# Reading a minibinder's interface with CesT

Our target was the Tir chaperone protein, CesT, from Gammaproteobacteria: MLTLTSYLHVLLRKLGLPFSENMGDDGIFSLKVDNFTYHFKVRGEKYLVIYSLVDASDTIVKECMSNILDMNHFSDEEHSPVFAYDNSARQFLIWNRQKAYDINDGSVLPQLEAIMAANEAIATLITHGKKELDAVVLGIKPQHMGIRC

Our starting point was a minibinder of 69 residues: SKNQTIEEIMQVLELLIIGGFEDEDFDFFVEYYVTEEQLEELEEYYDESGDDEIFKRAIDRMRKIGLLN

This is the structural model for those sequences.
Amino acid sequence: MLTLTSYLHVLLRKLGLPFSENMGDDGIFSLKVDNFTYHFKVRGEKYLVIYSLVDASDTIVKECMSNILDMNHFSDEEHSPVFAYDNSARQFLIWNRQKAYDINDGSVLPQLEAIMAANEAIATLITHGKKELDAVVLGIKPQHMGIRC
Amino acid sequence: SKNQTIEEIMQVLELLIIGGFEDEDFDFFVEYYVTEEQLEELEEYYDESGDDEIFKRAIDRMRKIGLLN
Repeated sequence: MLTLTSYLHVLLRKLGLPFSENMGDDGIFSLKVDNFTYHFKVRGEKYLVIYSLVDASDTIVKECMSNILDMNHFSDEEHSPVFAYDNSARQFLIWNRQKAYDINDGSVLPQLEAIMAANEAIATLITHGKKELDAVVLGIKPQHMGIRC
Repeated sequence: SKNQTIEEIMQVLELLIIGGFEDEDFDFFVEYYVTEEQLEELEEYYDESGDDEIFKRAIDRMRKIGLLN
């Protein structure tokens, strides 16, 4: 079950990443970069998953959903992110994975960078959606006009 | 702290050898994840391992470092 969590721990420490050592509870290692937090977990016995959680109100989600789904399009990137939404938590879940037995110095950082880029992209879409909603409230745009995220 | 089986510990030690990890990485892993009882079990596995060359390299490395007798 937790075979590769300890290997991940050694690897993250070797990389010099300032992760949070709150891993004893769930085997999750967390890294704060700027205003975002990224989580590392070996899931099952097979995959390193890197993920982030981004809060979004139901109104913003409805206005941004088609643009976010477009971000799930085919990609030639090795670590393409998946954009998911957790209705009960009212959060986007942005995640990717690689086989845990293949992780090393050269493979973890590109996987993280892909999630960081995806996280920045979704944050930009959310900000644009808020500006469009504010424009509707102020009467600058019709209420039935969609938000172009 | 973490509960790992002896087989799981062996797998991590082999990954540390394959990945070219430094002595201090072995120290950290053993100090953080391996009990004294499990160190004794590793020595028994070494005696029984036959042709498992990567595992034997890991044990030899740990002896050189002073983590095993």

The site lay along a helix near the target's N terminus. The binder's first helix met target Thr3 and Tyr7, its second helix met target Ser6, His9, Val10, Arg13 and Lys14, and the loop between them reached across from target Tyr7 to Lys14.

All structures here were predicted, and effects on binding were judged from those computed interfaces rather than measured. Each round began from the best design so far, which we will call the template.

## The second helix and the end of the first

Round one put p.Asp25Trp on the binder, and predicted affinity decreased sharply relative to the template. In the second helix, Asp25 had rested against target Val10 and formed a salt bridge with target Lys14. Tryptophan lay against target Arg13 and Lys14 instead, while binder Val12 picked up target Thr3. A large neutral ring can cover basic side chains, but that was probably a poor exchange for a complementary charge. Asp25 stayed.

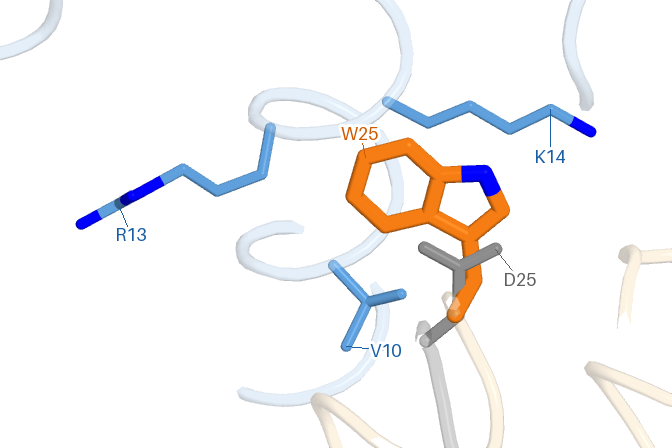
Here is p.Asp25Trp beside target Val10, Arg13 and Lys14, with the old side chain gray, the new one orange and the target's residues blue. These views use one predicted model apiece and draw its polar contacts as dashes; the discussion ignores those that don't recur across predictions.

For p.Gly19Lys, in round two, the computed verdict was an improved binder. Glycine, toward the end of the first helix, had made no steady contact with the target. Lysine reached out and donated a hydrogen bond to the backbone of target Tyr101. Elsewhere, binder Gln11 gained a hydrogen bond to target Thr3 and binder Val12 settled against the same residue, although binder Asp25 lost touch with target Val10 and binder Phe29 with target Ser6.

The added reach plausibly helped, as might replacing a flexible glycine with a residue more comfortable in a helix. Lys19 entered the template.

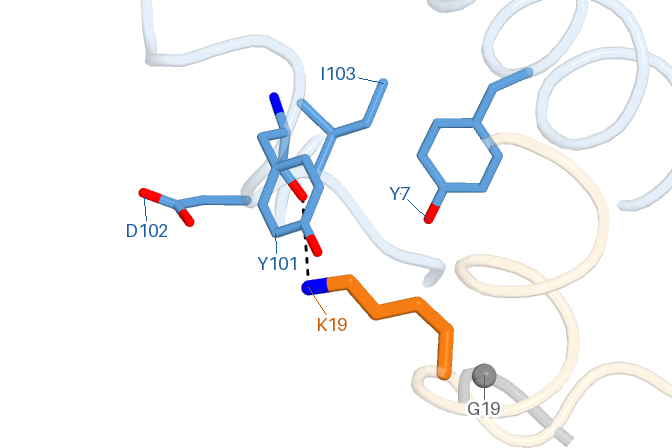
The replacement p.Gly19Lys is shown with target Tyr7, Tyr101, Asp102 and Ile103.

## The connecting loop

In round three, the modelled affinity of p.Phe21Glu, set against the template, came out far behind. From the binder's loop, Phe21 had touched target Tyr7, Val10, Leu11 and Lys14. With glutamate, the binder could not be placed reliably, so we had no new contacts to read. That patch offered mostly hydrocarbon, counting the stem of the lysine, and pulling a carboxylate out of water to sit there was probably costly. The template was unchanged.

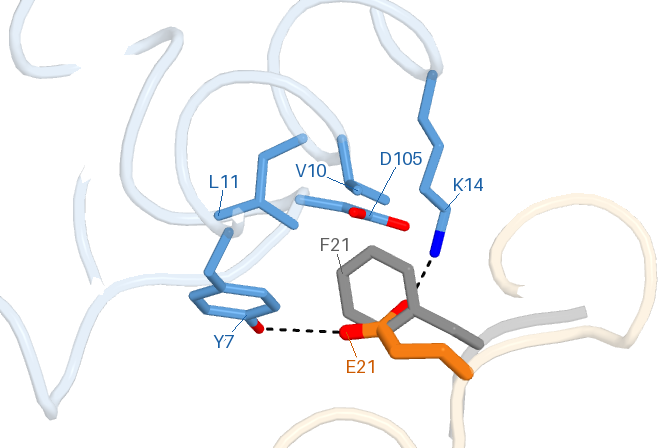
This view shows p.Phe21Glu with target Tyr7, Val10, Leu11, Lys14 and Asp105.

Round four was p.Phe21Leu: predicted binding improved over the template. Of the ring's former partners, leucine kept only target Lys14. Around it, however, binder Glu22 formed a salt bridge with that lysine, binder Lys19 leaned on target Tyr7, and binder Asp25 regained target Val10. Binder Glu8 lost its packing against target Thr3.

One reading is that a smaller, still nonpolar side chain let its neighbors sit better, which we would have missed by looking at the replaced residue alone. Leu21 was carried forward.

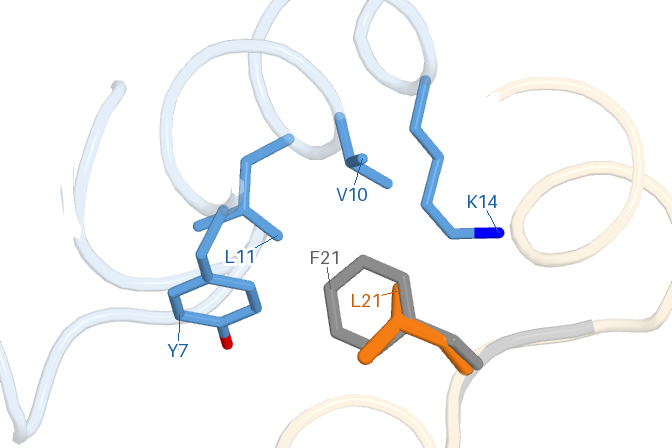
Target Tyr7, Val10, Leu11 and Lys14 are drawn around p.Phe21Leu.

Round five introduced p.Leu21Lys, and expected affinity fell steeply relative to the template. Leucine had nestled against target Lys14, whereas the variant yielded no trustworthy arrangement of the complex. Repulsion between lysines is a tempting explanation, but glutamate had also fared badly here. The inference that covers both is that this position preferred a nonpolar side chain to a charge of either sign. Leu21 remained.

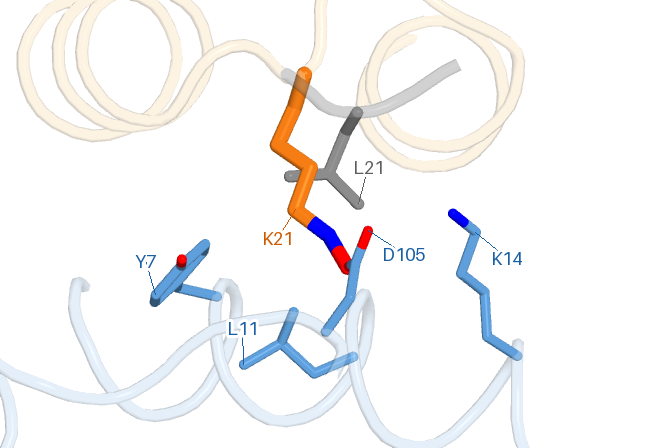
Here p.Leu21Lys appears with target Tyr7, Leu11, Lys14 and Asp105.

## The third and second helices

For round six's p.Glu43Lys, the predicted verdict was a roughly equivalent binder. This position sat in the binder's third helix, and neither glutamate nor lysine made a lasting contact with the target. Even a charge reversal apparently mattered little away from the interface, and the template kept Glu43.

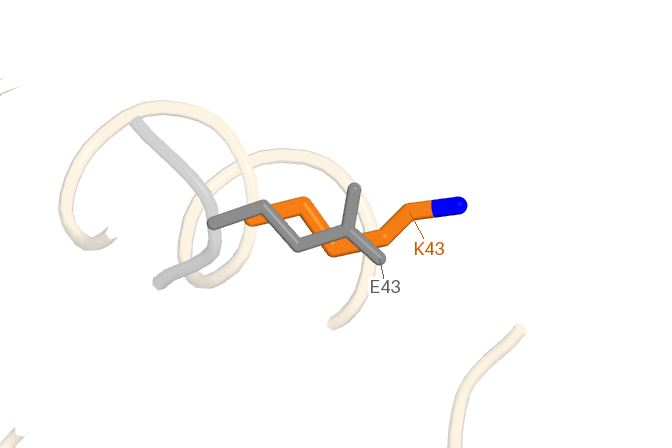
The replacement p.Glu43Lys is shown with no target residue near enough to draw.

In round seven, the computed affinity of p.Phe28His trailed the template by a wide margin. Phe28, on the binder's second helix, had lain against target His9, Val10 and Arg13. With histidine, the binding geometry was uncertain. Histidine is aromatic too, but smaller and more polar, so it may have made a poorer cover for the valine and the arginine's stem. The replacement was dropped.

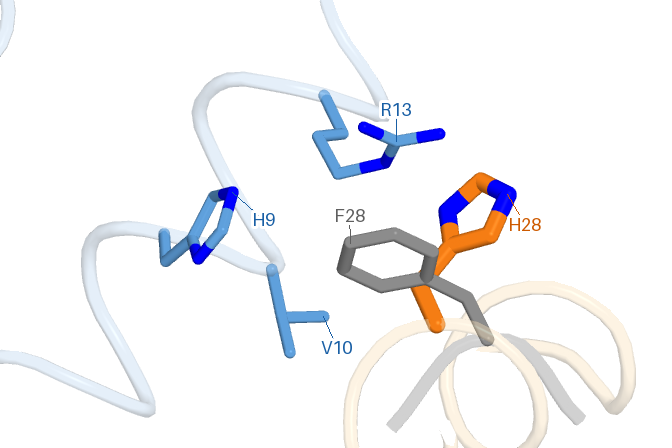
This close-up shows p.Phe28His with target His9, Val10 and Arg13.

Round eight paired p.Gln4Leu with p.Phe28Trp: modelled binding improved over the template. In the binder's N-terminal loop, Gln4 had hydrogen-bonded to target Ser6, and leucine traded that bond for packing against target Leu2 and Ser6. Tryptophan kept the same partners as phenylalanine, target His9, Val10 and Arg13. Meanwhile, binder Asp25 slipped off target Val10.

A broader ring might have covered its patch more fully, and leucine might have added useful nonpolar contact. Because they arrived together, neither could take the credit alone. Both joined the template.

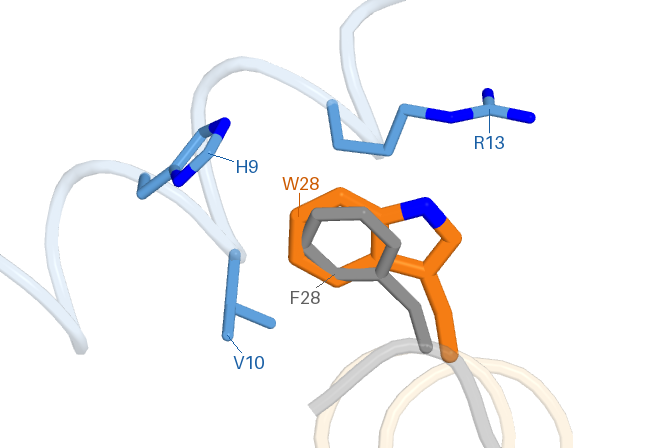
The replacement p.Phe28Trp is drawn beside target His9, Val10 and Arg13.

## The first helix and the N-terminal loop

Round nine placed p.Lys19Ile on the binder, and predicted affinity decreased relative to the template. Lysine had laid its stem along target Tyr7 and hydrogen-bonded to the backbone of target Tyr101. Isoleucine touched target Asn104 instead, and binder Leu21 gained contact with target Asp105. Like the original glycine, isoleucine has no side-chain donor, which suggests that a long reach ending in a polar tip was what suited this spot. Lys19 stayed.

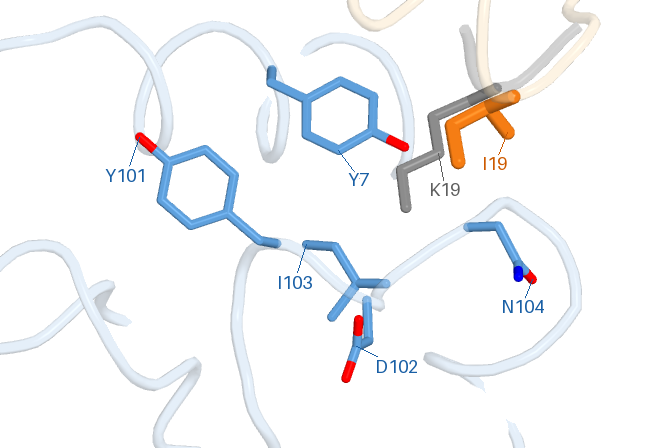
Here is p.Lys19Ile with target Tyr7, Tyr101, Asp102, Ile103 and Asn104.

The computed verdict on p.Leu4Pro, in round ten, was a comparable binder. The binder's leucine had touched target Leu2 and Ser6, and proline retained only Leu2. Proline restricts the backbone, but this loop seemed to tolerate both that constraint and the loss of the serine contact. The template kept its leucine.

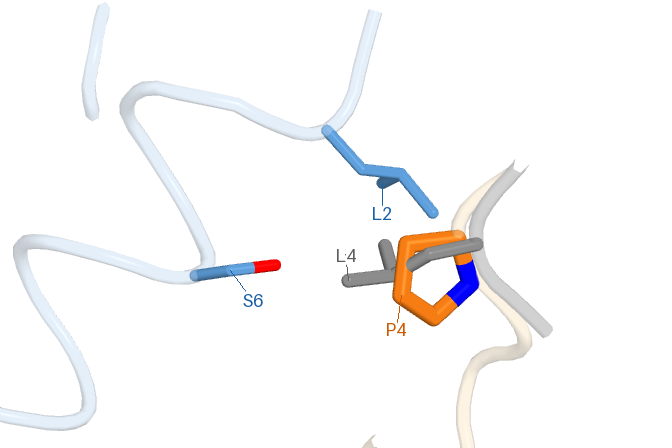
Target Leu2 and Ser6 accompany p.Leu4Pro in this view.

Set against the template, the expected affinity of round eleven's p.Glu8Leu came out far behind. By this stage Glu8, in the binder's first helix, lay against target Met1 and Leu2 and accepted a hydrogen bond from the backbone of Leu2. Leucine only grazed target Thr3, and a new contact between binder Leu16 and target Val10 did not compensate.

Backbone NH groups near the start of a helix often lack partners. A carboxylate can satisfy them and a hydrocarbon cannot, which probably contributed to the loss. Glu8 was retained.

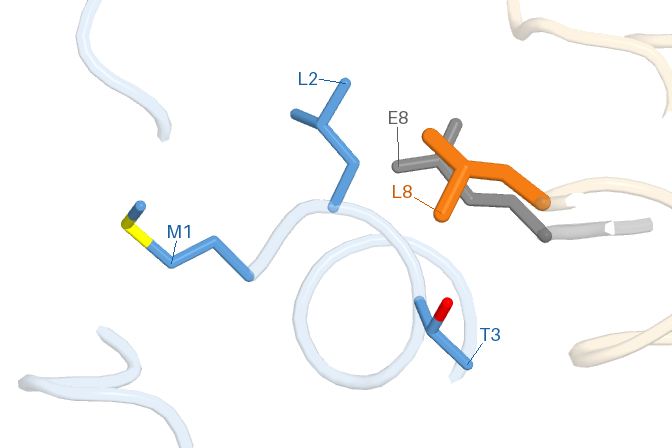
This view shows p.Glu8Leu with target Met1, Leu2 and Thr3.

Round twelve was p.Leu15Ile: predicted binding held about steady versus the template. Leu15, in the binder's first helix, had rested on target Tyr7. Isoleucine preserved that contact and also touched target Tyr101. The two isomers seemed to offer similarly useful nonpolar surface, and the additional partner brought no clear benefit. Leu15 stayed in place.

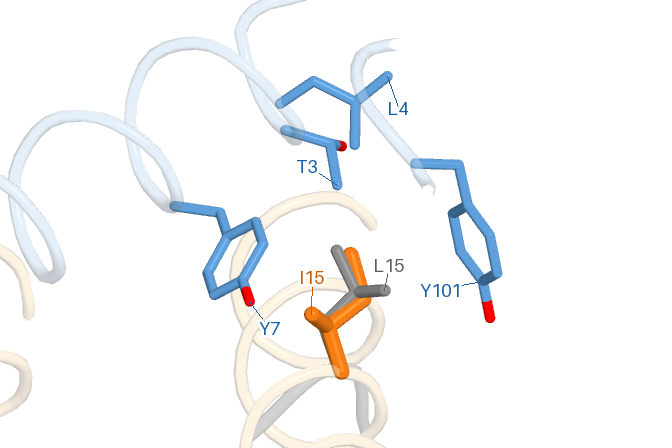
The replacement p.Leu15Ile appears with target Thr3, Leu4, Tyr7 and Tyr101.

Round thirteen put p.Leu4Asn on the binder, and modelled affinity roughly matched the template. Where leucine had packed against target Leu2 and Ser6, asparagine touched the former and hydrogen-bonded to the latter. Binder Glu24 also gained a salt bridge with target Arg13.

Leucine, proline and asparagine had now performed alike, so this position looked permissive. That hinted at a larger role for tryptophan in round eight, although no variant isolated it. The template again kept leucine.

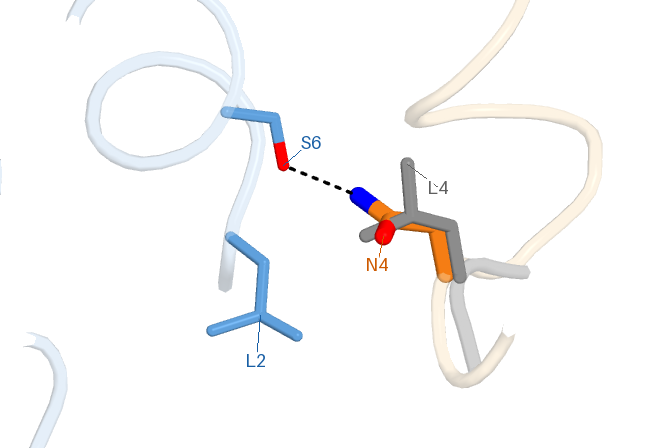
Here p.Leu4Asn is drawn with target Leu2 and Ser6.

For p.Glu8Phe, in round fourteen, the predicted verdict was a severely impaired binder. Glutamate had fitted against target Met1 and Leu2, with its hydrogen bond to the backbone, while phenylalanine left the binder without a dependable placement. Both an aliphatic and an aromatic replacement had now fared badly, consistent with a need for a hydrogen-bond acceptor here. Glu8 remained.

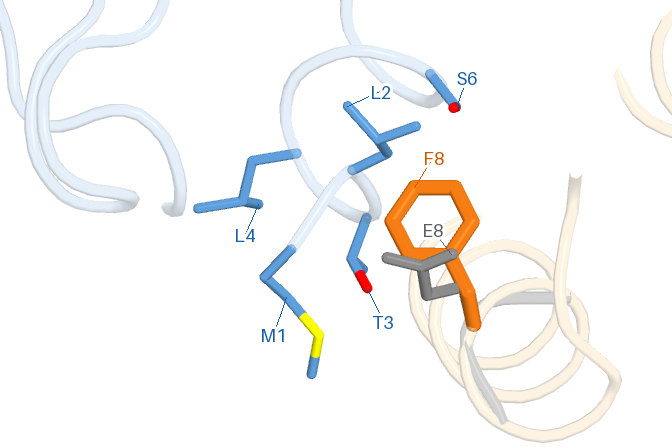
The p.Glu8Phe variant is laid onto the earlier design's pose, beside target Met1, Leu2, Thr3, Leu4 and Ser6.

## Around target Arg13 and Lys14

In round fifteen, the computed affinity of p.Glu22Asp came out about even with the template. Glutamate in the binder's connecting loop had formed a salt bridge with target Lys14, and aspartate did the same. The loop and the flexible lysine could presumably accommodate an acid shorter by one methylene group. Glu22 was kept.

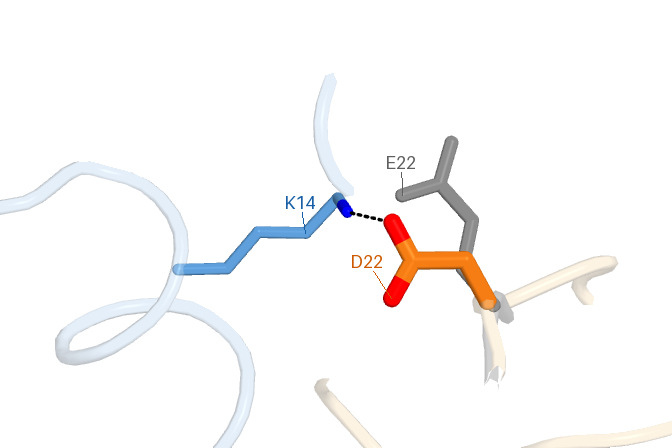
This close-up shows p.Glu22Asp with target Lys14.

Round sixteen was p.Asp25Tyr: predicted binding deteriorated greatly versus the template. Aspartate had both touched target Lys14 and paired with its charge, whereas the tyrosine variant could not be positioned with any certainty. As with tryptophan in round one, a bulky neutral ring had displaced a small acid. Lost charge, added bulk or both could have been responsible. Asp25 stayed.

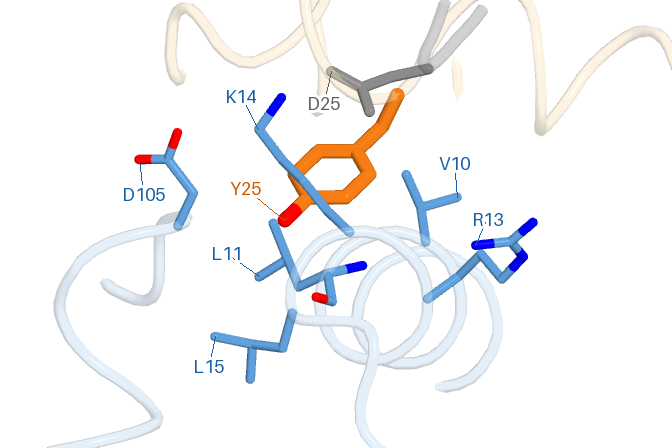
The p.Asp25Tyr variant is laid onto the earlier design's pose, with target Val10, Leu11, Arg13, Lys14, Leu15 and Asp105.

Round seventeen introduced p.Trp28Asp, and expected affinity dropped far below that of the template. Tryptophan had spread across target His9, Val10 and Arg13, and with aspartate no convincing complex emerged. An acid might in principle pair with the arginine, but it offers little surface to cover the valine. Together with the histidine result, this suggested a need for a large, mostly nonpolar ring. Trp28 was retained.

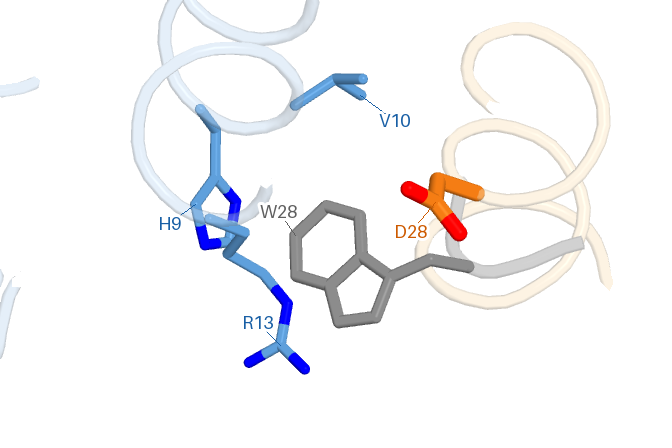
Target His9, Val10 and Arg13 are shown around p.Trp28Asp.

## The interface as a whole

The best design overall was the template from round eight, carrying p.Gln4Leu, p.Gly19Lys, p.Phe21Leu and p.Phe28Trp. Its predicted binding was far better than that of the starting design, and its interface was modelled with confidence.

Its sequence was: SKNLTIEEIMQVLELLIIKGLEDEDFDWFVEYYVTEEQLEELEEYYDESGDDEIFKRAIDRMRKIGLLN

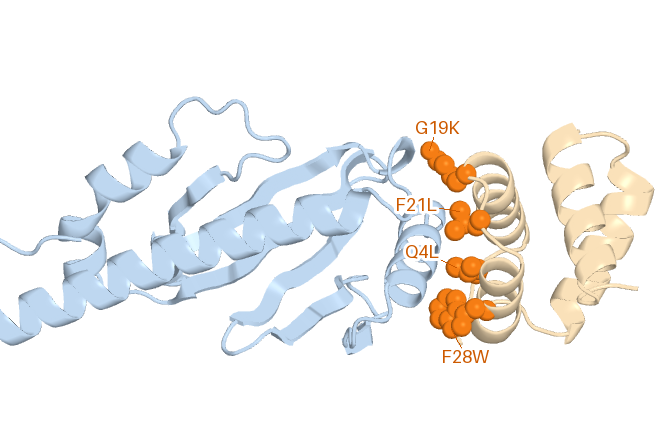
The whole final complex is shown with the target pale blue, the binder pale orange and the side chains that differ from the start as orange spheres.

So what did this target want from a binder? Along the binder's first helix, the predictions favored polar groups that reached the target's backbone: glutamate at position 8 for target Leu2, and lysine at 19 for target Tyr101. Between them, binder Gln11 and Val12 met target Thr3, and binder Leu15 and Leu16 covered target Tyr7. Of those intervening positions only 15 was varied, and isoleucine served about equally well.

In the connecting loop and second helix, the predictions favored leucine at 21, with acids at 22 and 25 to pair with target Lys14. Either acid sufficed at 22. At 28 they favored phenylalanine or tryptophan over target His9, Val10 and Arg13. Binder Phe29, Tyr32 and Tyr33 extended that aromatic face, though their importance went untested. Binder positions 4 and 43 tolerated the replacements tried.

The choices to avoid, according to these predictions, were nonpolar side chains at binder position 8, a charge at 21, bulky rings at 25, smaller polar residues at 28 and, less severely, isoleucine at 19.